Researcher: The target is Cystatin-B, with this sequence: QVKAQLEEKENCKFDVFKAMSFKSQVVAGTNYFIKVHVGDDRFIHLRVFRSLPHENKPLSLAAYQANKAEHDELTYF

The starting binder is a nanobody, numbered sequentially along its chain: QVQLVESGGGLAKPGGSLRLSCVATGTIVSFNTAGWYRQAPGKDRELVAEISKEGSTYYADSVKGRFTISRDDAKNAVYLQMSDLKSEDTAVYYCNIAELILDDYDIYLNDYWGQGTRVTVSS

Computed backbone of the complex, before any changes:
């Protein structure tokens, strides 16, 4: 649901795509801030929006921060 | 499999209070976001309140200052304290828990809904 959206934005395919952790924030819907390991020592932080559940909309990649390291903490960006 | 059991609904007078409970059966849902929704007859289901795993909250304007959402992760439970009840609060109240699935391949989300608990506020 999310991997393909990031691949489109980055114009590449990820052979490694492992979500490691997340934080959440409720805003009439939910922002999920997710740390994803994409191989080697590379990490990407995602902001994924989930609209209210009764609206039945797919997860949406709203923003991301590329070139993160393993110890970079997730923030509410 | 996750099942949600709602309780605490019933009849209240205007100005009264009720406390709704939603208990999830299954594995600890420490990654879940939860919320309460309501549907009055002839109307669309609407947001009442949301709470994140970290405890951040969001309330619909119609219930701010009157309702409080909370969670107890040790009991896999979500609560809605309703105070200063009004006739327009009459509805079936539904609990939702969202589980973010972090598998080795992609990111998915599962929603779980309870069957609803009826709240009636009348003079």
């Amino acid at each position: 649901q999310v991997k393909a959206q990031l691949e489109e934005k980055e114009n590449c395919k990820f052979d490694v795509f492992k979500a490691m952790s997340f934080k959440s924030q409720v805003v009439a819907g939910t922002n999920y801030f997710i740390k994803v390991h994409v191989g080697d020592d590379r990490f990407i932080h995602l902001r994924v929006f989930r609209s209210l559940p009764h609206e039945n909309k797919p997860l949406s990649l709203a923003a991301y921060q590329a070139n993160k390291a393993e110890h970079d903490e997730l923030t509410y960006f | 499999q996750v099942q949600l059991v709602e309780s605490g609904g019933g009849l209240a007078k205007p100005g009264g209070s009720l406390r709704l409970s939603c208990v999830a059966t299954g594995t600890i849902v420490s990654f879940n976001t939860a919320g309460w929704y309501r549907q009055a007859p002839g109307k669309d289901r609407e947001l009442v309140a949301e709470i994140s795993k970290e405890g951040s909250t969001y309330y619909a304007d119609s219930v701010k200052g009157r309702f409080t959402i909370s969670r107890d992760d040790a009991k896999n439970a979500v609560y809605l304290q309703m105070s200063d009840l009004k006739s327009e609060d009459t509805a079936v109240y539904y609990c939702n828990i969202a589980e973010l699935i972090l598998d080795d391949y992609d990111i998915y989300l599962n929603d779980y809904w309870g069957q609803g608990t009826r709240v009636t506020v009348s003079s």

Modeller: All structures and binding outcomes here are computed predictions, and none is an experimental measurement.

Researcher: For the first step, is there any binding benefit from changing the binder's glutamate 50 to phenylalanine and isoleucine 51 to aspartate, in CDR2?

Modeller: None. They are a large predicted liability, with no reliable binding pose. In the starting design, our reference, Glu50 hydrogen-bonds to the backbone of target Ala28 and Gly29, which a phenylalanine side chain cannot do. Ile51 only grazes target Val26, though a charge there might disturb the binder's fold.

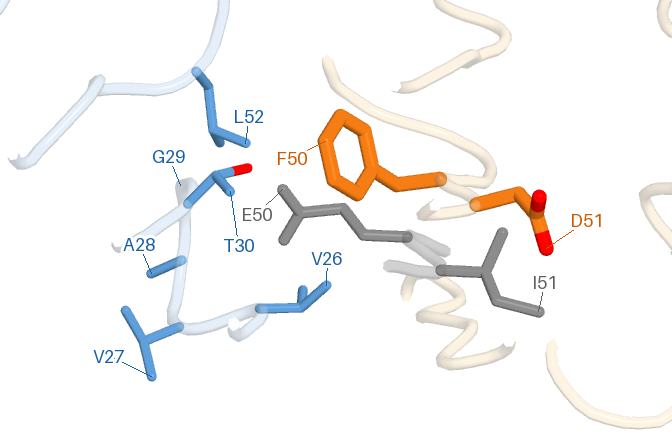
Glutamate 50 to phenylalanine and isoleucine 51 to aspartate near target Val26 to Thr30, with old side chains gray, new ones orange and target residues blue. Each close-up shows one of several predicted models, with close polar atoms joined by dashes; the text counts only contacts that most of the models share.

Researcher: Would ordering leucine 100 to isoleucine with aspartate 106 to leucine, in CDR3, give me a better binder?

Modeller: No, a worse one is predicted, and its placement is uncertain. Leu100 rests on target Phe22, Tyr32 and Ile34, where different branching may fit less well. Leucine at 106 also cannot make the aspartate's hydrogen bonds to the backbone of target Gln1 to Lys3.

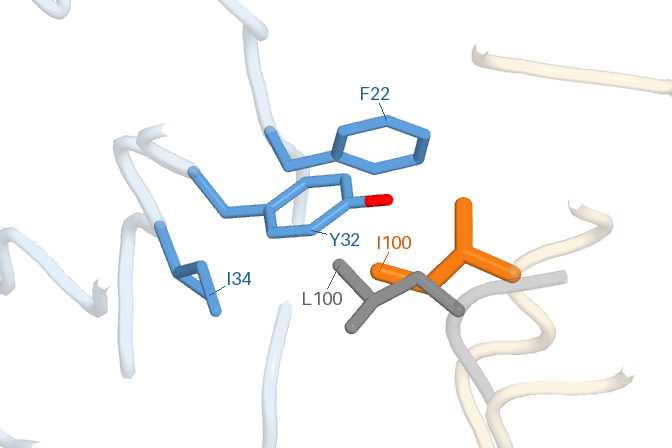
Leucine 100 to isoleucine beside target Phe22, Tyr32 and Ile34.

Researcher: Are tyrosine 105 to aspartate and leucine 109 to valine, in CDR3, predicted to strengthen or weaken binding?

Modeller: Predicted to strengthen it, so this becomes the reference. Tyr105 only brushes target Lys3 and Phe17, whereas Asp105 forms a salt bridge with Lys3. The smaller Val109 keeps leucine's contacts with target Tyr32, Arg50 and Leu59. The charge pair plausibly helps, even as binder Thr33 loses its hydrogen bond to target Tyr32.

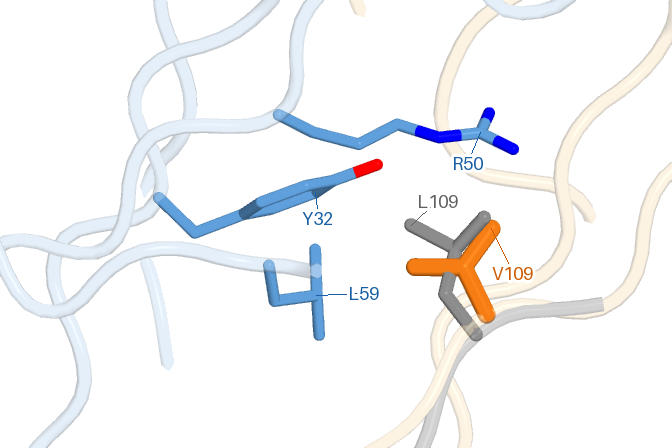
Leucine 109 to valine beside target Tyr32, Arg50 and Leu59.

Researcher: Is binding preserved with isoleucine 51 to methionine and serine 56 to leucine, in CDR2?

Modeller: Yes, essentially preserved in the prediction, and the reference stays. Met51 grazes target Val26 as isoleucine does. Leu56 reaches more target residues than serine, adding Ser24 and Tyr76, but only lightly, so its extra hydrophobic surface seems to buy little.

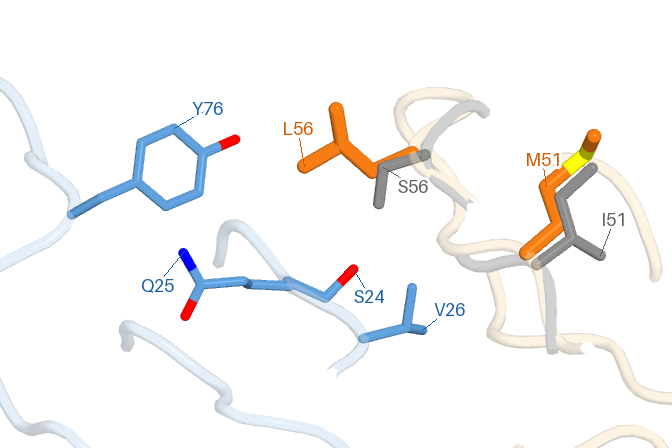
Serine 56 to leucine and isoleucine 51 to methionine near target Ser24, Gln25, Val26 and Tyr76.

Researcher: Any benefit from threonine 33 to lysine in CDR1 with glutamate 54 to asparagine in CDR2?

Modeller: None. Predicted binding is far worse, with no dependable pose. Glu54 lies against target Lys23 and hydrogen-bonds to the side chain and backbone of Ser24, which the shorter asparagine may not reach. Thr33 sits lightly against target Val26, Thr30 and Tyr32, perhaps with no room for lysine.

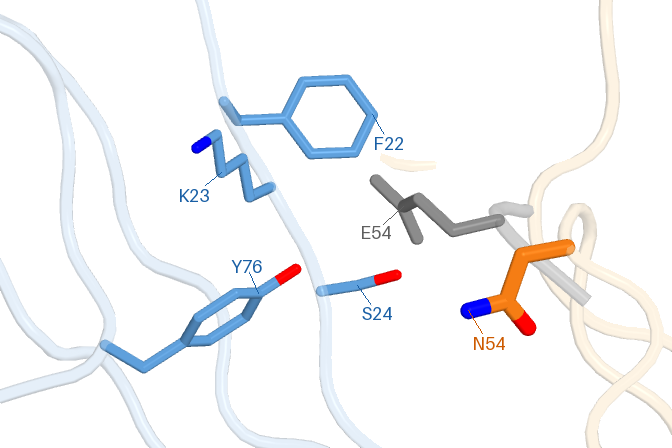
Glutamate 54 to asparagine near target Phe22, Lys23, Ser24 and Tyr76.

Researcher: Would serine 52 to arginine in CDR2 with leucine 102 to tryptophan in CDR3 give me a better binder?

Modeller: No, a much worse one is expected, and the model cannot place it with confidence. Ser52 sits against target Val26, and Leu102 against target Ala19 and Phe22. Both edits add bulk where the surfaces already meet, so crowding is a plausible cause.

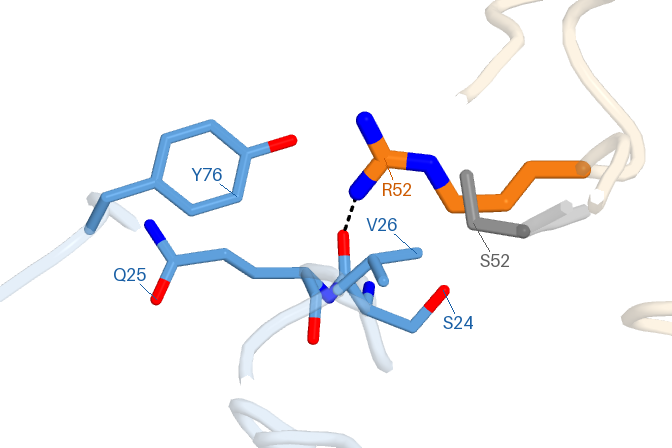
Serine 52 to arginine near target Ser24, Gln25, Val26 and Tyr76.

Researcher: Do aspartate 104 to threonine and aspartate 111 to tyrosine, in CDR3, strengthen or weaken binding?

Modeller: They are predicted to weaken it. Position 104 skims target Phe17 either way. Tyr111 lies against target Arg50 and Pro53 but gives up the aspartate's salt bridge to Arg50. Binder Glu50 now pairs with that arginine and loses its backbone bonds to target Ala28 and Gly29, apparently a poor exchange.

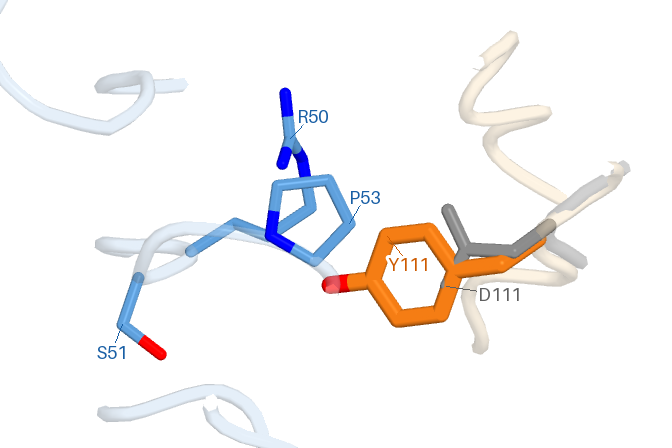
Aspartate 111 to tyrosine near target Arg50, Ser51 and Pro53.

Researcher: Is binding preserved with threonine 33 to leucine in CDR1 and isoleucine 107 to valine in CDR3?

Modeller: No, it's sharply reduced in the prediction, and the pose is unreliable. Ile107 fills a hydrophobic patch of target Val2, Phe17, Ala19 and Ile34, where valine could leave a gap. Leucine at 33 adds bulk and removes a hydroxyl near target Tyr32. Either could be responsible.

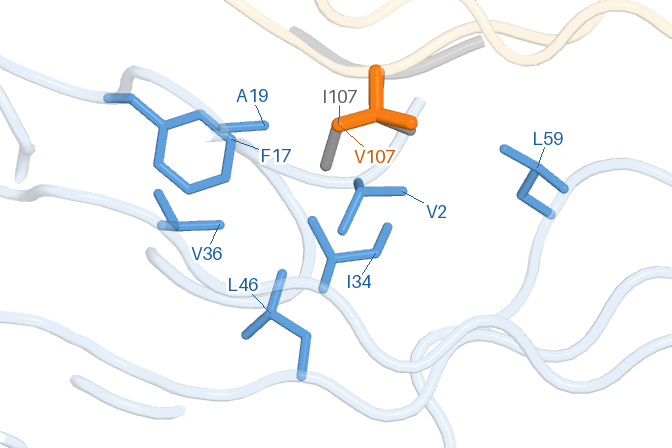
Isoleucine 107 to valine among target residues including Val2, Phe17, Ala19 and Ile34.

Researcher: Any benefit from serine 52 to phenylalanine and lysine 53 to threonine, in CDR2?

Modeller: None. They are a major predicted liability, leaving no trustworthy pose. A ring at 52 may crowd target Val26, as arginine might. Threonine also lacks the long chain that Lys53 lays against target Phe22.

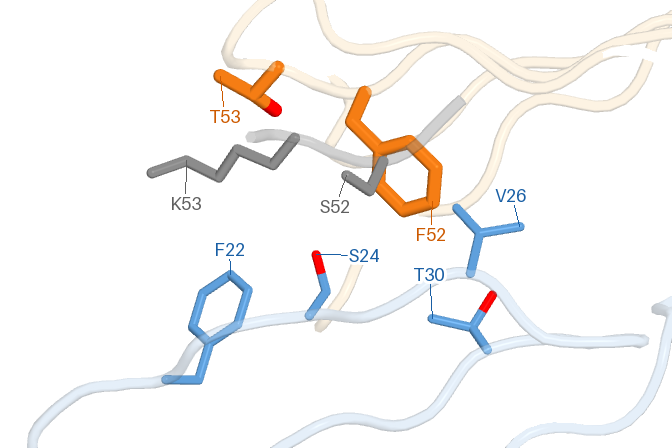
Serine 52 to phenylalanine and lysine 53 to threonine near target Phe22, Ser24, Val26 and Thr30.

Researcher: Would I get a better binder from phenylalanine 31 to asparagine and asparagine 32 to glutamine in CDR1, plus valine 109 to leucine in CDR3?

Modeller: No, a far worse one is predicted. Asn31 gains a faint touch on target Phe22, but Gln32 loses the packing that Asn32 has there. Leu109 meets the same target residues as valine. Binder Glu50 also loses its bond to target Ala28, so the effect seems to spread beyond the edited sites.

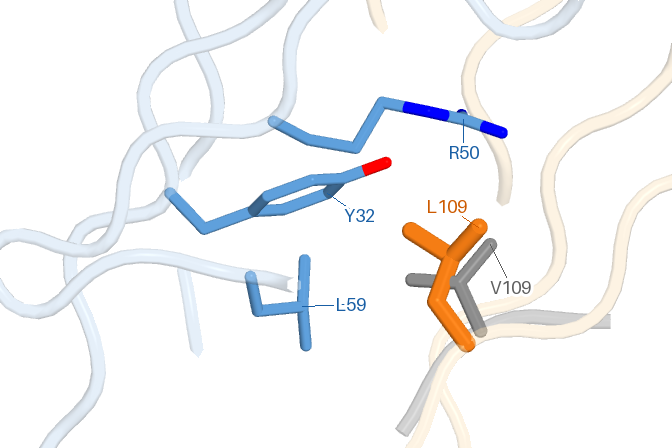
Valine 109 to leucine beside target Tyr32, Arg50 and Leu59.

Researcher: Do serine 52 to glutamate and tyrosine 58 to threonine, in CDR2, strengthen or weaken binding?

Modeller: They are predicted to weaken it greatly, with no clear pose. Tyr58 covers target Val26, Val27 and Ala28, a hydrophobic stretch that threonine probably cannot span. Glutamate at 52 puts a larger, charged group where serine meets Val26.

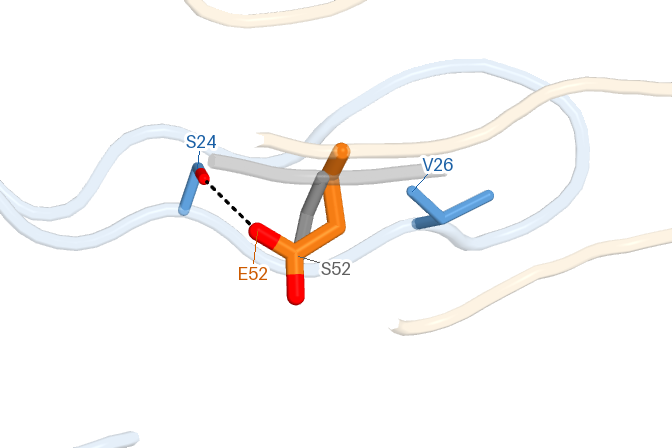
Serine 52 to glutamate near target Ser24 and Val26.

Researcher: Is binding preserved with glutamate 54 to aspartate in CDR2 and leucine 100 to isoleucine in CDR3?

Modeller: No, predicted binding is reduced. Asp54 keeps the charge but trades the contacts with target Lys23 and Ser24 for a hydrogen bond to target Tyr76, suggesting that reach matters. Ile100 still meets target Phe22 and Tyr32, though it appears in an earlier weakened variant too and may contribute.

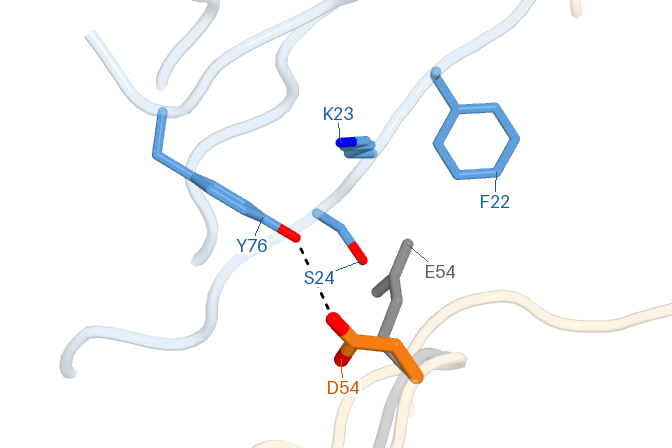
Glutamate 54 to aspartate near target Phe22, Lys23, Ser24 and Tyr76.

Researcher: Any benefit from isoleucine 51 to tryptophan and tyrosine 58 to histidine, in CDR2?

Modeller: Yes, a predicted benefit, and both edits enter the reference. Trp51 still only grazes target Val26. His58 keeps a ring against target Val26 and Ala28 while releasing Val27. Binder Ser56 gains a hydrogen bond to Val26's backbone, and binder Leu47 and Leu100 gain packing on target Ala28 and Ile34 respectively. The gain may come from this overall reseating.

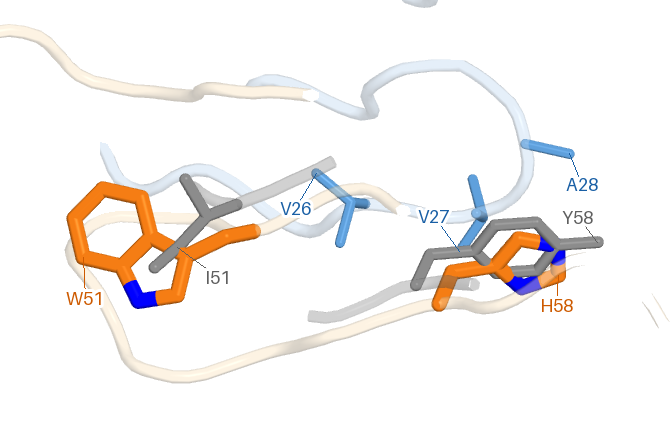
Tyrosine 58 to histidine and isoleucine 51 to tryptophan near target Val26, Val27 and Ala28.

Researcher: Would serine 52 to alanine in CDR2, with leucine 102 to phenylalanine and asparagine 110 to aspartate in CDR3, give me a better binder?

Modeller: No, a worse one is predicted. Ala52 settles against target Ser24, which serine only brushes, and Phe102 gains target Ile34 but loses Ser21. Position 110 has no lasting contact either way. Binder Glu54 loses a hydrogen bond to Ser24 and binder Asp105 its salt bridge to target Lys3, which may explain the drop.

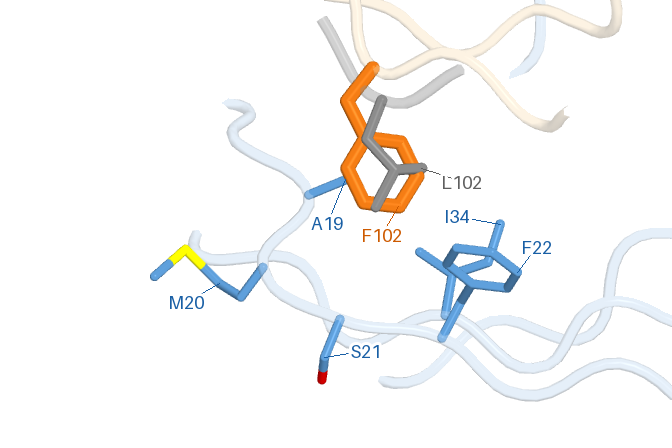
Leucine 102 to phenylalanine near target Ala19 to Phe22 and Ile34.

Researcher: Does asparagine 32 to threonine in CDR1, with leucine 100 to tyrosine and valine 109 to alanine in CDR3, strengthen or weaken binding?

Modeller: It is predicted to weaken it severely, and the pose is uncertain. The edits alter Asn32's contact with target Phe22 and both residues that press on target Tyr32. Tyrosine may overfill Leu100's space, while alanine may fall short of target Arg50 and Leu59.

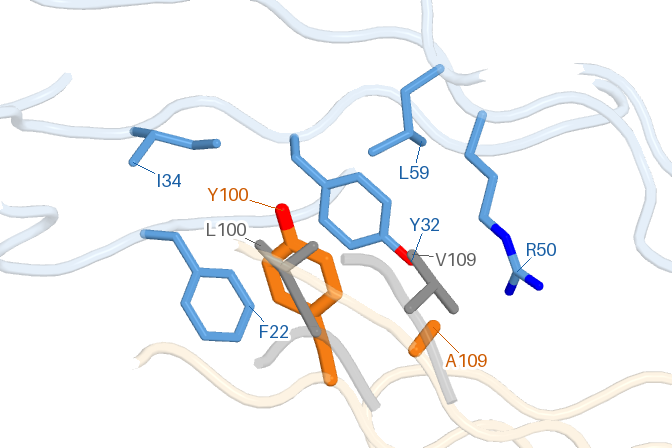
Leucine 100 to tyrosine and valine 109 to alanine near target Phe22, Tyr32, Ile34, Arg50 and Leu59.

Researcher: Is binding preserved with leucine 102 to phenylalanine, aspartate 106 to serine and asparagine 110 to aspartate, all in CDR3?

Modeller: Preserved and improved in the prediction, making this the reference. Phe102 keeps leucine's contacts with target Ala19, Ser21 and Phe22 and adds Ile34, while binder Asp105 gains packing on target Phe17. Positions 106 and 110 make no lasting contact before or after. The weaker variant with Phe102 and Asp110 carries Ala52 and Asp106, so having serine at one or both of those sites appears to matter.

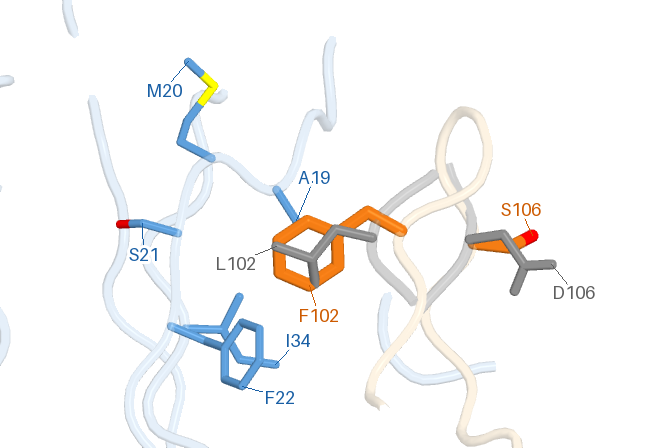
Leucine 102 to phenylalanine and aspartate 106 to serine, with target Ala19 to Phe22 and Ile34.

Researcher: Any benefit from threonine 33 to valine in CDR1 and histidine 58 to arginine in CDR2?

Modeller: None. The predicted loss is large, with no convincing pose. Arginine replaces a compact ring with a long, charged chain over the target's nonpolar Val26 and Ala28. Valine matches Thr33 in size but lacks its hydroxyl, so bulk alone is unlikely to explain any trouble at 33.

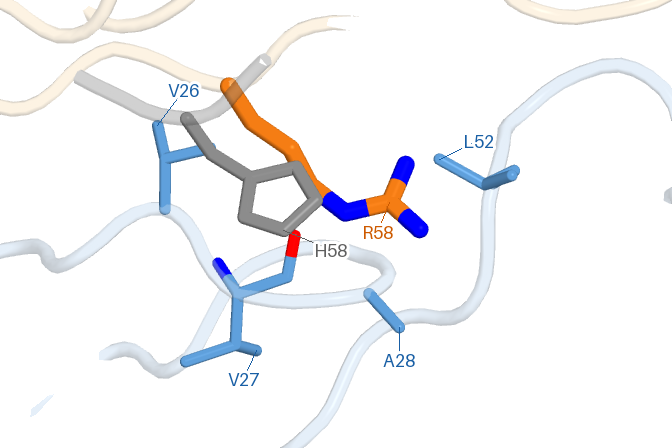
Histidine 58 to arginine near target Val26, Val27, Ala28 and Leu52.

Researcher: Would glutamate 50 to leucine in CDR2 with aspartate 111 to serine in CDR3 give me a better binder?

Modeller: No, a much worse one is expected. Leu50 still touches target Val26 but cannot hydrogen-bond to the backbone of target Ala28 and Gly29. Ser111 reduces the salt bridge with target Arg50 to a hydrogen bond. Giving up both acidic anchors probably explains the loss.

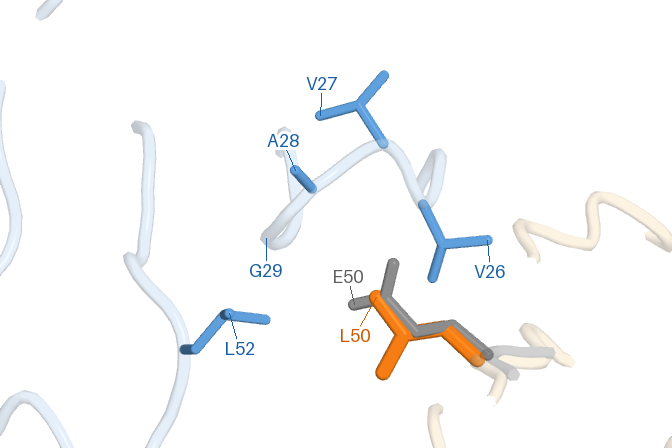
Glutamate 50 to leucine near target Val26 to Gly29 and Leu52.

Researcher: Do aspartate 105 to valine, tyrosine 108 to phenylalanine and aspartate 111 to glutamate, in CDR3, strengthen or weaken binding?

Modeller: They are predicted to weaken it greatly, so the reference stands. Val105 loses the salt bridge to target Lys3 and only skims Phe17. Phe108 brushes target Leu59 as tyrosine does, and Glu111 keeps the bridge to target Arg50 with less packing. The lost charge pair is the likeliest cause, though it is not isolated.

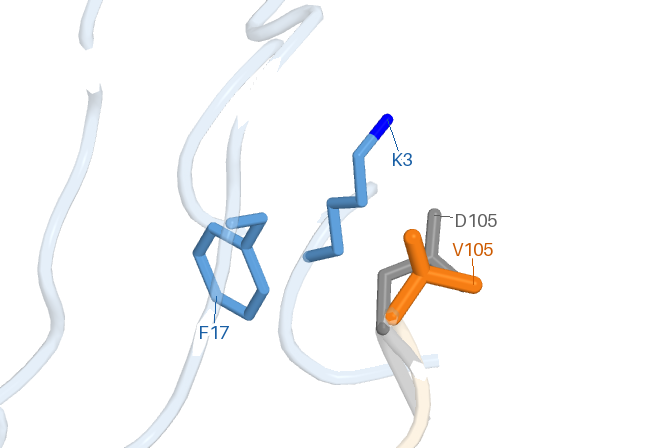
Aspartate 105 to valine beside target Lys3 and Phe17.

Researcher: Which design is best overall, and what does this target want from a binder?

Modeller: The best carries Trp51, His58, Phe102, Asp105, Ser106, Val109 and Asp110. It is predicted to bind far better than the start, with a confidently modelled interface. Its sequence is: QVQLVESGGGLAKPGGSLRLSCVATGTIVSFNTAGWYRQAPGKDRELVAEWSKEGSTHYADSVKGRFTISRDDAKNAVYLQMSDLKSEDTAVYYCNIAELIFDDDSIYVDDYWGQGTRVTVSS

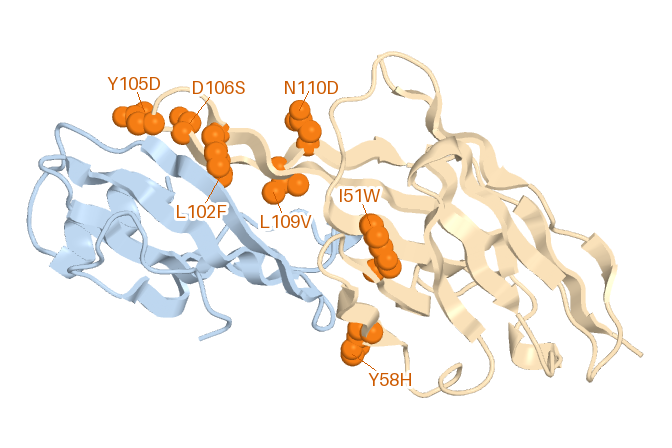
The final complex, with the target pale blue, the binder pale orange and side chains that differ from the start as orange spheres.

Modeller: The predictions favor acidic binder residues at four sites: Glu50 for the backbone of target Ala28 and Gly29, Glu54 for target Ser24, Asp105 for target Lys3 and Asp111 for target Arg50.

They also favor well-fitted hydrophobic side chains in CDR3, with Leu100, Phe102, Ile107 and Val109 covering the target's Phe17, Ala19, Phe22, Tyr32, Ile34 and Leu59. A ring at binder position 58 suits target Val26 and Ala28. The binder's framework residues Tyr37, Arg45 and Trp113 enclose the target's Pro53 and His54 region, though no edit tests them.

Because the edits come in groups, individual preferences remain inferences. The predictions argue against removing those acids, shortening Glu54 or Ile107, enlarging Ser52, or replacing Asn32, Thr33 or Leu100.